# Nanobody design against the Microbacterium ATPase CpaF

The target was the Flp pilus assembly ATPase CpaF from an unclassified Microbacterium, possibly just one domain of it.

Target sequence: MMMSVDVPDPDVDAGQVIVSLTVFSADPIDQLASFGTERAAGESEHRYSLGTITFDQPDWNARIDQLESALDTLLDFLDPLPEAVLHAEGTVVRIFMTLPRGAETISARLVRRLANLNVTLWIDT

Starting nanobody, numbered sequentially along the chain: QVQLAESGGGLVQAGGSLRLSCAASGRTDSIIAMGWFRQAPGKERDFVAGIRLSDGATYYADSVKGRFTITRDNYKNTLYLQMDSLKPEDTAVYYCKGTVYDSSSGRGYKVWGQGTLVTVSS

Modelled complex:
Amino acid sequence: MMMSVDVPDPDVDAGQVIVSLTVFSADPIDQLASFGTERAAGESEHRYSLGTITFDQPDWNARIDQLESALDTLLDFLDPLPEAVLHAEGTVVRIFMTLPRGAETISARLVRRLANLNVTLWIDT
Amino acid sequence: QVQLAESGGGLVQAGGSLRLSCAASGRTDSIIAMGWFRQAPGKERDFVAGIRLSDGATYYADSVKGRFTITRDNYKNTLYLQMDSLKPEDTAVYYCKGTVYDSSSGRGYKVWGQGTLVTVSS
Repeated sequence: MMMSVDVPDPDVDAGQVIVSLTVFSADPIDQLASFGTERAAGESEHRYSLGTITFDQPDWNARIDQLESALDTLLDFLDPLPEAVLHAEGTVVRIFMTLPRGAETISARLVRRLANLNVTLWIDT
Repeated sequence: QVQLAESGGGLVQAGGSLRLSCAASGRTDSIIAMGWFRQAPGKERDFVAGIRLSDGATYYADSVKGRFTITRDNYKNTLYLQMDSLKPEDTAVYYCKGTVYDSSSGRGYKVWGQGTLVTVSS
């Protein structure tokens, strides 16, 4: 089975990546008050949009590095949150990712950082 | 590339005020957030205040909220930290941080200044 294919795949070669960092919380988070978004009718959760990075990189090898850099950069917005808030029962810290179809790599270092910050990933291809 | 230079540190008595400055130079249009951190002797570097450059949203550590004010002068590419009602526990080396992401190149990194010492005496 071919592990790496140089022949273009239209979905992979589209190259667009969108990543965003959002915090959902049952209770207000005072440290994030300025990031709050309007709650939709019927929603019980507070939503805080911390940042979004978009880039277009059709070269898979370069995209791996750019994705890691983008994720690492977004996580800086969690700096104001104490560990107790990050791990609170009613708090969900989530990165939403829209990726080109195909494979992507997330380094062990970044996986460890995500775990330490209690970050979940939601991936849409 | 982005470079940061802090100034304004010094010795001040408790209850006093001090304003720190952080001048940004280089490719400053790629900065997405700026902030202040501090490190007291024997402790880890702690977050103080930050600003998201896209919309100017500011955020503060609980320990400084109401006493410190972060602002940015876009014309001078300078970040300020106005520190009022200073306490001895505010004594630390203060660092300016820039979070840089250039979406066209996909390059992101963190930039730190050299630090400026603030000493608050009782």

All structures and binding changes described here were computed, and none was measured in the lab.

## Loop contacts with the target's strands and helices

R52K was expected to weaken binding greatly. In the starting design, Arg52 in the binder's CDR2 lay against the target's Phe35 and Phe77 and hydrogen-bonded to the backbone of its strand residues Ser49 and Leu50. With lysine, the complex could not be modelled reliably. Lysine keeps the charge but lacks the flat guanidinium group, which can rest on aromatic rings while donating several hydrogen bonds, so charge alone was probably not enough.

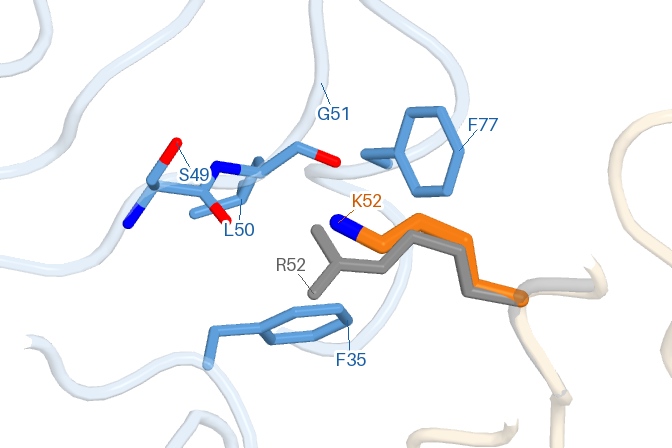
R52K laid onto the earlier design's pose near Phe35, Ser49, Leu50 and Phe77, with the old side chain in gray, the new one in orange and target residues in blue. Each close-up shows one of several predicted models, with close polar atoms joined by dashes; the text goes by what most predictions agree on, which may be fewer bonds.

G106V in CDR3, compared with the starting design, produced much looser predicted binding. Gly106 only grazed the target's Gln66 and Ser69, and the valine variant had no dependable placement on the target. A side chain that branches right beside the backbone may have strained the loop, or sat poorly next to these polar residues.

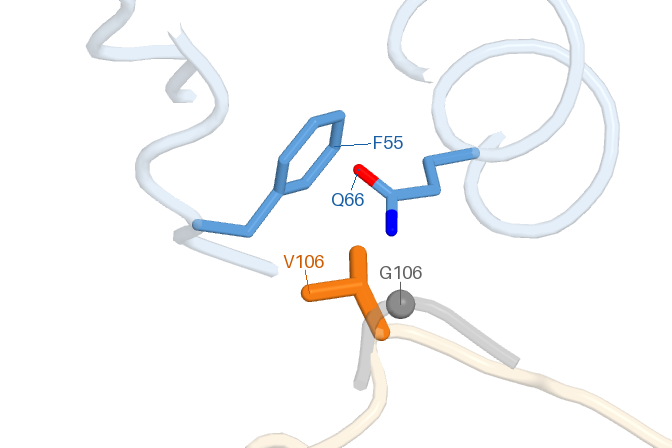
G106V with the target's Phe55 and Gln66.

For predicted binding to the target, K110E was harmful. Lys110 in CDR3 formed a salt bridge with the target's Asp76, although it also sat near the like-charged Arg113. Glutamate might have suited that arginine, but it would face Asp76 with a second negative charge, and the variant's binding mode was uncertain. The pairing with Asp76 seemed to matter more than the repulsion from Arg113.

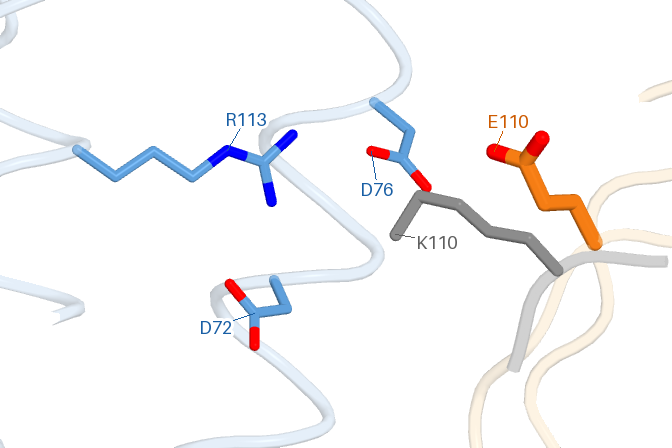
K110E with the target's Asp72, Asp76 and Arg113.

Y59S appeared favorable to binding in the model, and this variant became the best design so far. Tyr59 in CDR2 had touched both Phe35 and Pro80 of the target, whereas serine kept only Pro80. Losing a contact does not explain a gain, though the smaller residue may have let the neighboring parts of CDR2 settle more comfortably.

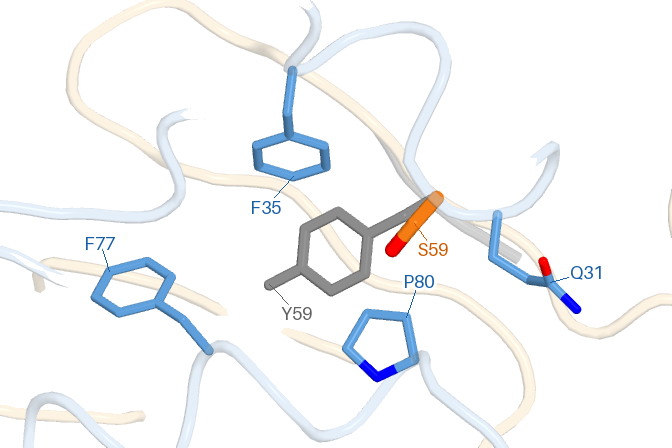
Y59S with the target's Gln31, Phe35, Phe77 and Pro80.

Y101M, made on top of Y59S, was expected to weaken binding sharply. The ring of Tyr101 in CDR3 covered the target's Ile53, Ala70 and Thr73, a largely nonpolar patch where a strand meets a helix. No trustworthy complex emerged with methionine. It is hydrophobic too, but narrow and flexible, which suggested that the patch called for a broad, rigid surface.

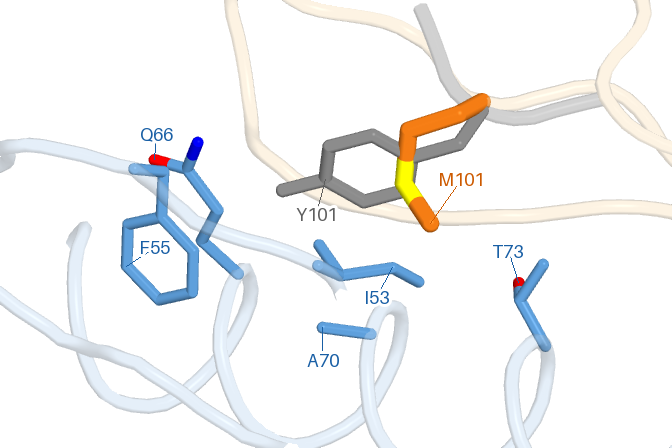
Y101M laid onto the earlier design's pose near the target's Ile53, Ala70 and Thr73.

G106N produced much tighter predicted binding than the best design so far, and was carried forward with Y59S. Where glycine had hardly reached the target, asparagine leaned on Phe55 and Gln66 and hydrogen-bonded to Gln66. The backbone of the binder's Ser105 also regained a hydrogen bond to Gln66 seen in the starting design. Unlike valine, asparagine offers a polar amide and tolerates many of the backbone turns that glycine adopts, and either property could have helped.

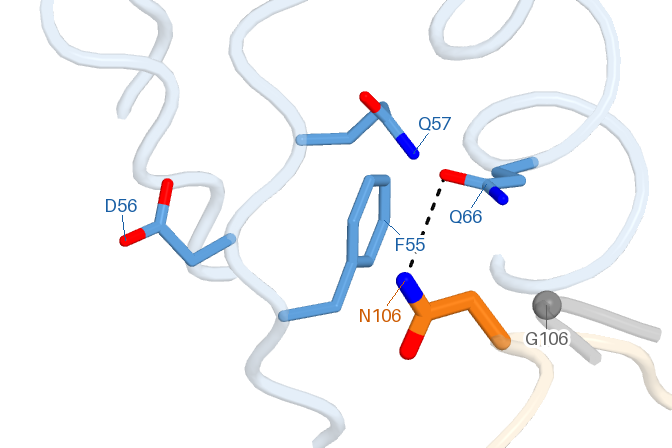
G106N with the target's Phe55, Asp56, Gln57 and Gln66.

## CDR2 beside the target's Pro80

For predicted binding, S59H was very harmful. Ser59 made a small contact with the target's Pro80, and histidine left the nanobody without a well-defined position on the target. Its ring may have crowded the space between Pro80 and Phe35, but size cannot be the whole story, since the starting design accommodated a tyrosine there.

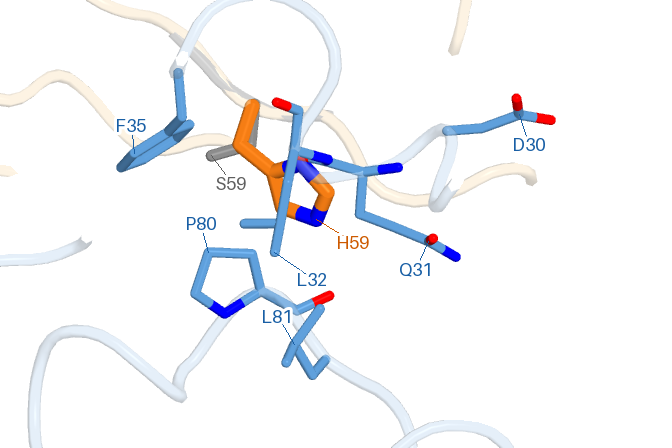
S59H laid onto the earlier design's pose near the target's Gln31, Phe35 and Pro80.

S59N also seemed strongly unfavorable to binding, and again the computed complex was unreliable. Asparagine, like histidine, would carry polar atoms further than serine toward the target's nonpolar Pro80 and Phe35, perhaps without finding hydrogen-bond partners. Serine remained the preferred residue of the four tried here.

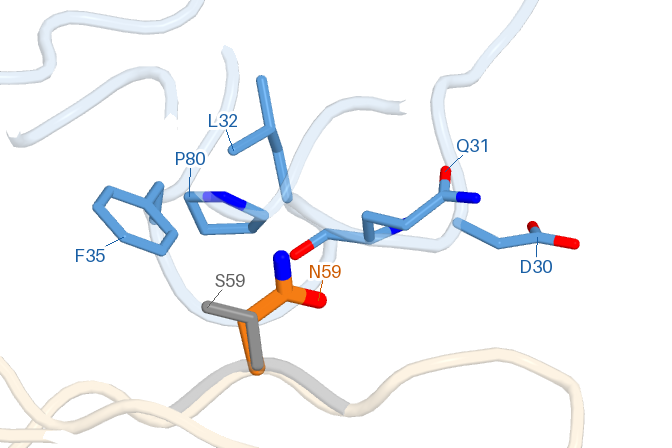
S59N laid onto the earlier design's pose near the target's Gln31, Phe35 and Pro80.

## CDR3 and CDR1 along the target's long helix

S105G was expected to weaken binding considerably. Ser105 in CDR3 bonded to the target's Gln66 through its backbone, and glycine kept that hydrogen bond, so the contacts did not account for the drop. One possibility is that glycine made the loop too flexible to hold the adjacent Asn106 steadily in place.

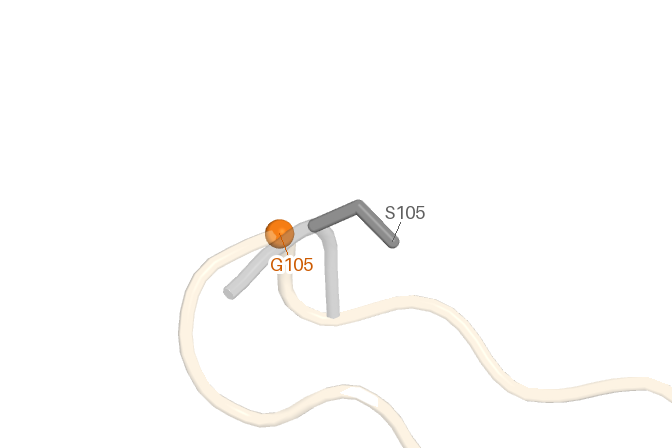
S105G, with no target residue close enough to be drawn.

G108T, compared with the best design so far, produced far looser predicted binding. The backbone of Gly108 in CDR3 hydrogen-bonded to the target's Ser69, and the threonine variant could not be placed with any certainty. Having no side chain probably let the loop lie close to the helix, an approach that a branched residue could obstruct or distort.

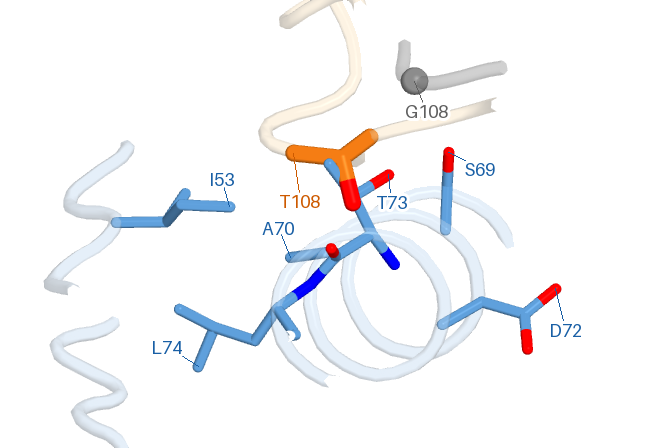
G108T laid onto the earlier design's pose near the target's Ser69, Asp72 and Thr73.

For binding as modelled, I32A was highly detrimental. Ile32 in CDR1 rested on the target's Phe77, which alanine could scarcely reach. The hydrogen bond from the binder's Asn106 to the target's Gln66 disappeared as well. The isoleucine therefore seemed both to cover an exposed aromatic ring and to help position the rest of the interface.

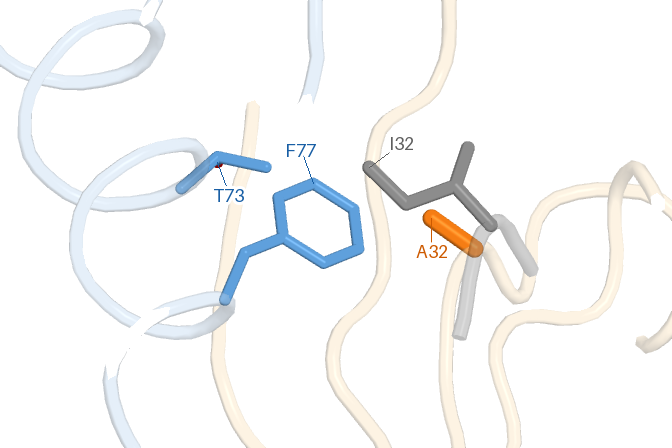
I32A with the target's Thr73 and Phe77.

## CDR2 at the target's Phe35 and Phe77

R52H appeared very unfavorable to predicted binding. It removed the binder arginine that linked the target's Phe35 and Phe77 to the backbone of Ser49 and Leu50, and no convincing binding mode remained. Histidine is flat, but it is shorter and mostly uncharged, and probably could not span both the rings and the strand.

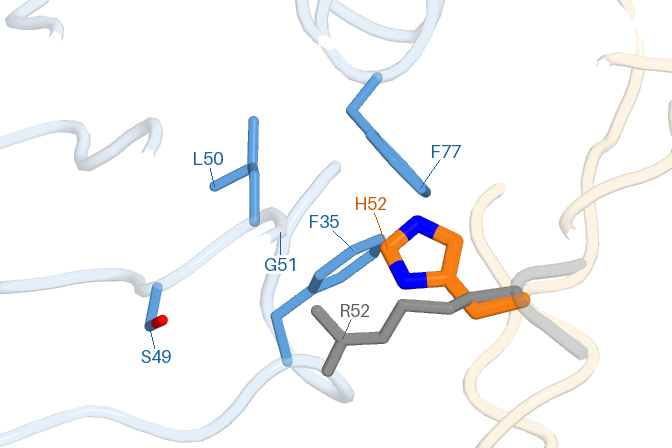
R52H laid onto the earlier design's pose near the target's Phe35, Ser49, Leu50 and Phe77.

R52A was likewise expected to weaken binding severely, with the complex again poorly defined. A methyl group can neither make arginine's hydrogen bonds nor fill its space beside the two target phenylalanines. Together with lysine and histidine, this suggested that the site depended on arginine's combination of length, flatness and hydrogen-bond donors.

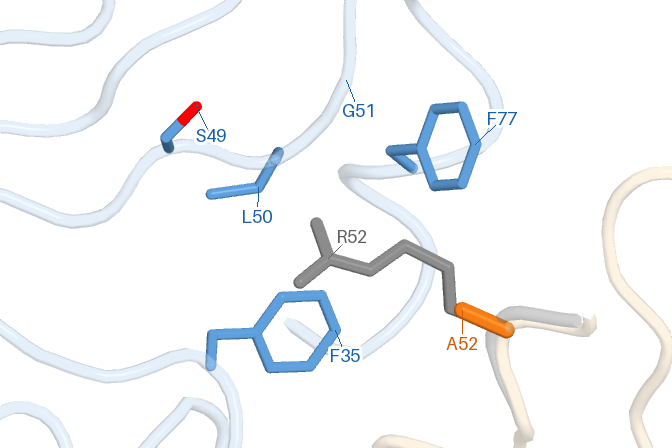
R52A laid onto the earlier design's pose near the target's Phe35, Ser49, Leu50 and Phe77.

## The Ile53 patch and the contacts with Ser34 and Asp76

Y101W produced tighter predicted binding than the best design so far, and was kept alongside Y59S/G106N. Tryptophan in CDR3 retained tyrosine's contacts with the target's Ile53, Ala70 and Thr73 and extended them to Phe55 and Ser69. Its larger ring system presumably buried more of the patch, which fitted the poor result with slender methionine.

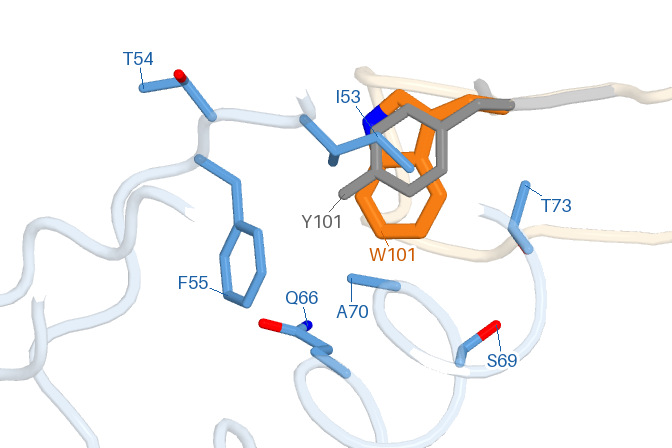
Y101W with the target's Ile53, Phe55, Ser69, Ala70 and Thr73.

For predicted binding, T58I was essentially inconsequential, and it was not carried forward. Thr58 in CDR2 hydrogen-bonded to the target's Ser34 through its backbone, and isoleucine did the same, which likely explains why the side chain mattered little. The binder's Asn106 gained a hydrogen bond to the backbone of the target's Asp56, without a clear overall benefit.

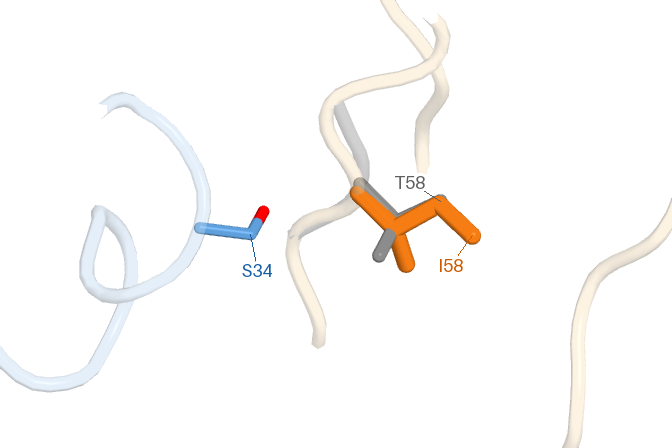
T58I with the target's Ser34.

T99S seemed to make little difference to binding in the model, so threonine stayed. Both residues at this CDR3 position touched the target's Asp76 and hydrogen-bonded to it, suggesting that the shared hydroxyl counted for more than threonine's methyl group. Elsewhere, the binder's Ala57 lost its contact with the target's Ser34, and the binder's Asp62 lost its hydrogen bond to the target's Gln31, at no evident cost.

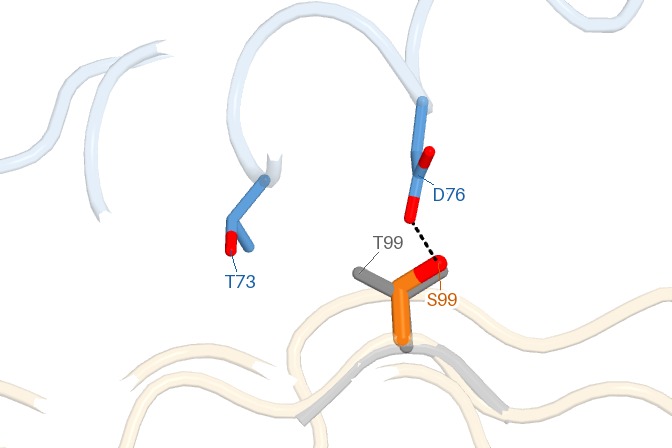
T99S with the target's Thr73 and Asp76.

## The resulting interface

The best design overall carried Y59S/Y101W/G106N. It was predicted to bind much better than the starting nanobody, and its interface was modelled with confidence.

Final sequence: QVQLAESGGGLVQAGGSLRLSCAASGRTDSIIAMGWFRQAPGKERDFVAGIRLSDGATSYADSVKGRFTITRDNYKNTLYLQMDSLKPEDTAVYYCKGTVWDSSSNRGYKVWGQGTLVTVSS

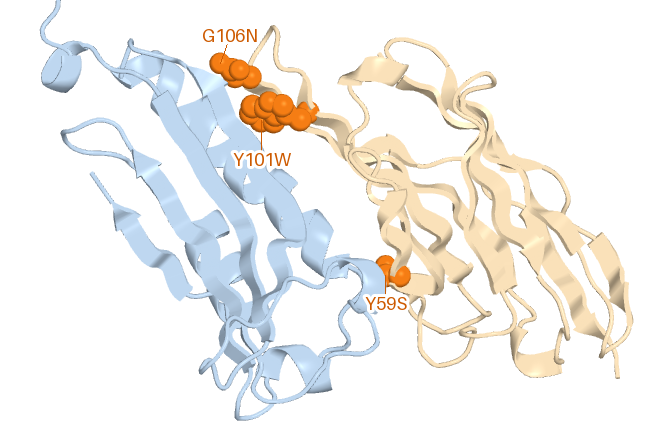
The whole final complex, with the target in pale blue, the binder in pale orange and the side chains that differ from the start as orange spheres.

The predictions favored a binder that covered two nonpolar areas of this target. At the target's Phe35 and Phe77, they favored arginine at binder position 52, also bonding to the nearby strand, and a sizeable hydrophobic residue such as isoleucine at 32. At the target's Ile53, Phe55, Ala70 and Thr73, they favored a large aromatic residue at 101, with tryptophan ahead of tyrosine.

Along the target's long helix, the preferred CDR3 had serine at 105, asparagine at 106 to engage Gln66, and glycine at 108 beside Ser69. The acidic Asp76 and Asp79 were met by the binder's Lys97, which was never varied, and Asp76 also by Lys110 and a hydroxyl residue at 99. Near the target's Pro80, which the framework's Phe47 also touched, a small serine at 59 did best. Position 58, acting through its backbone, accepted threonine or isoleucine.

The predictions argued against replacing Arg52, shrinking Ile32, giving up the ring at 101 or putting a negative charge at 110. They also disfavored histidine or asparagine at 59, glycine at 105, and the branched residues tried at 106 and 108.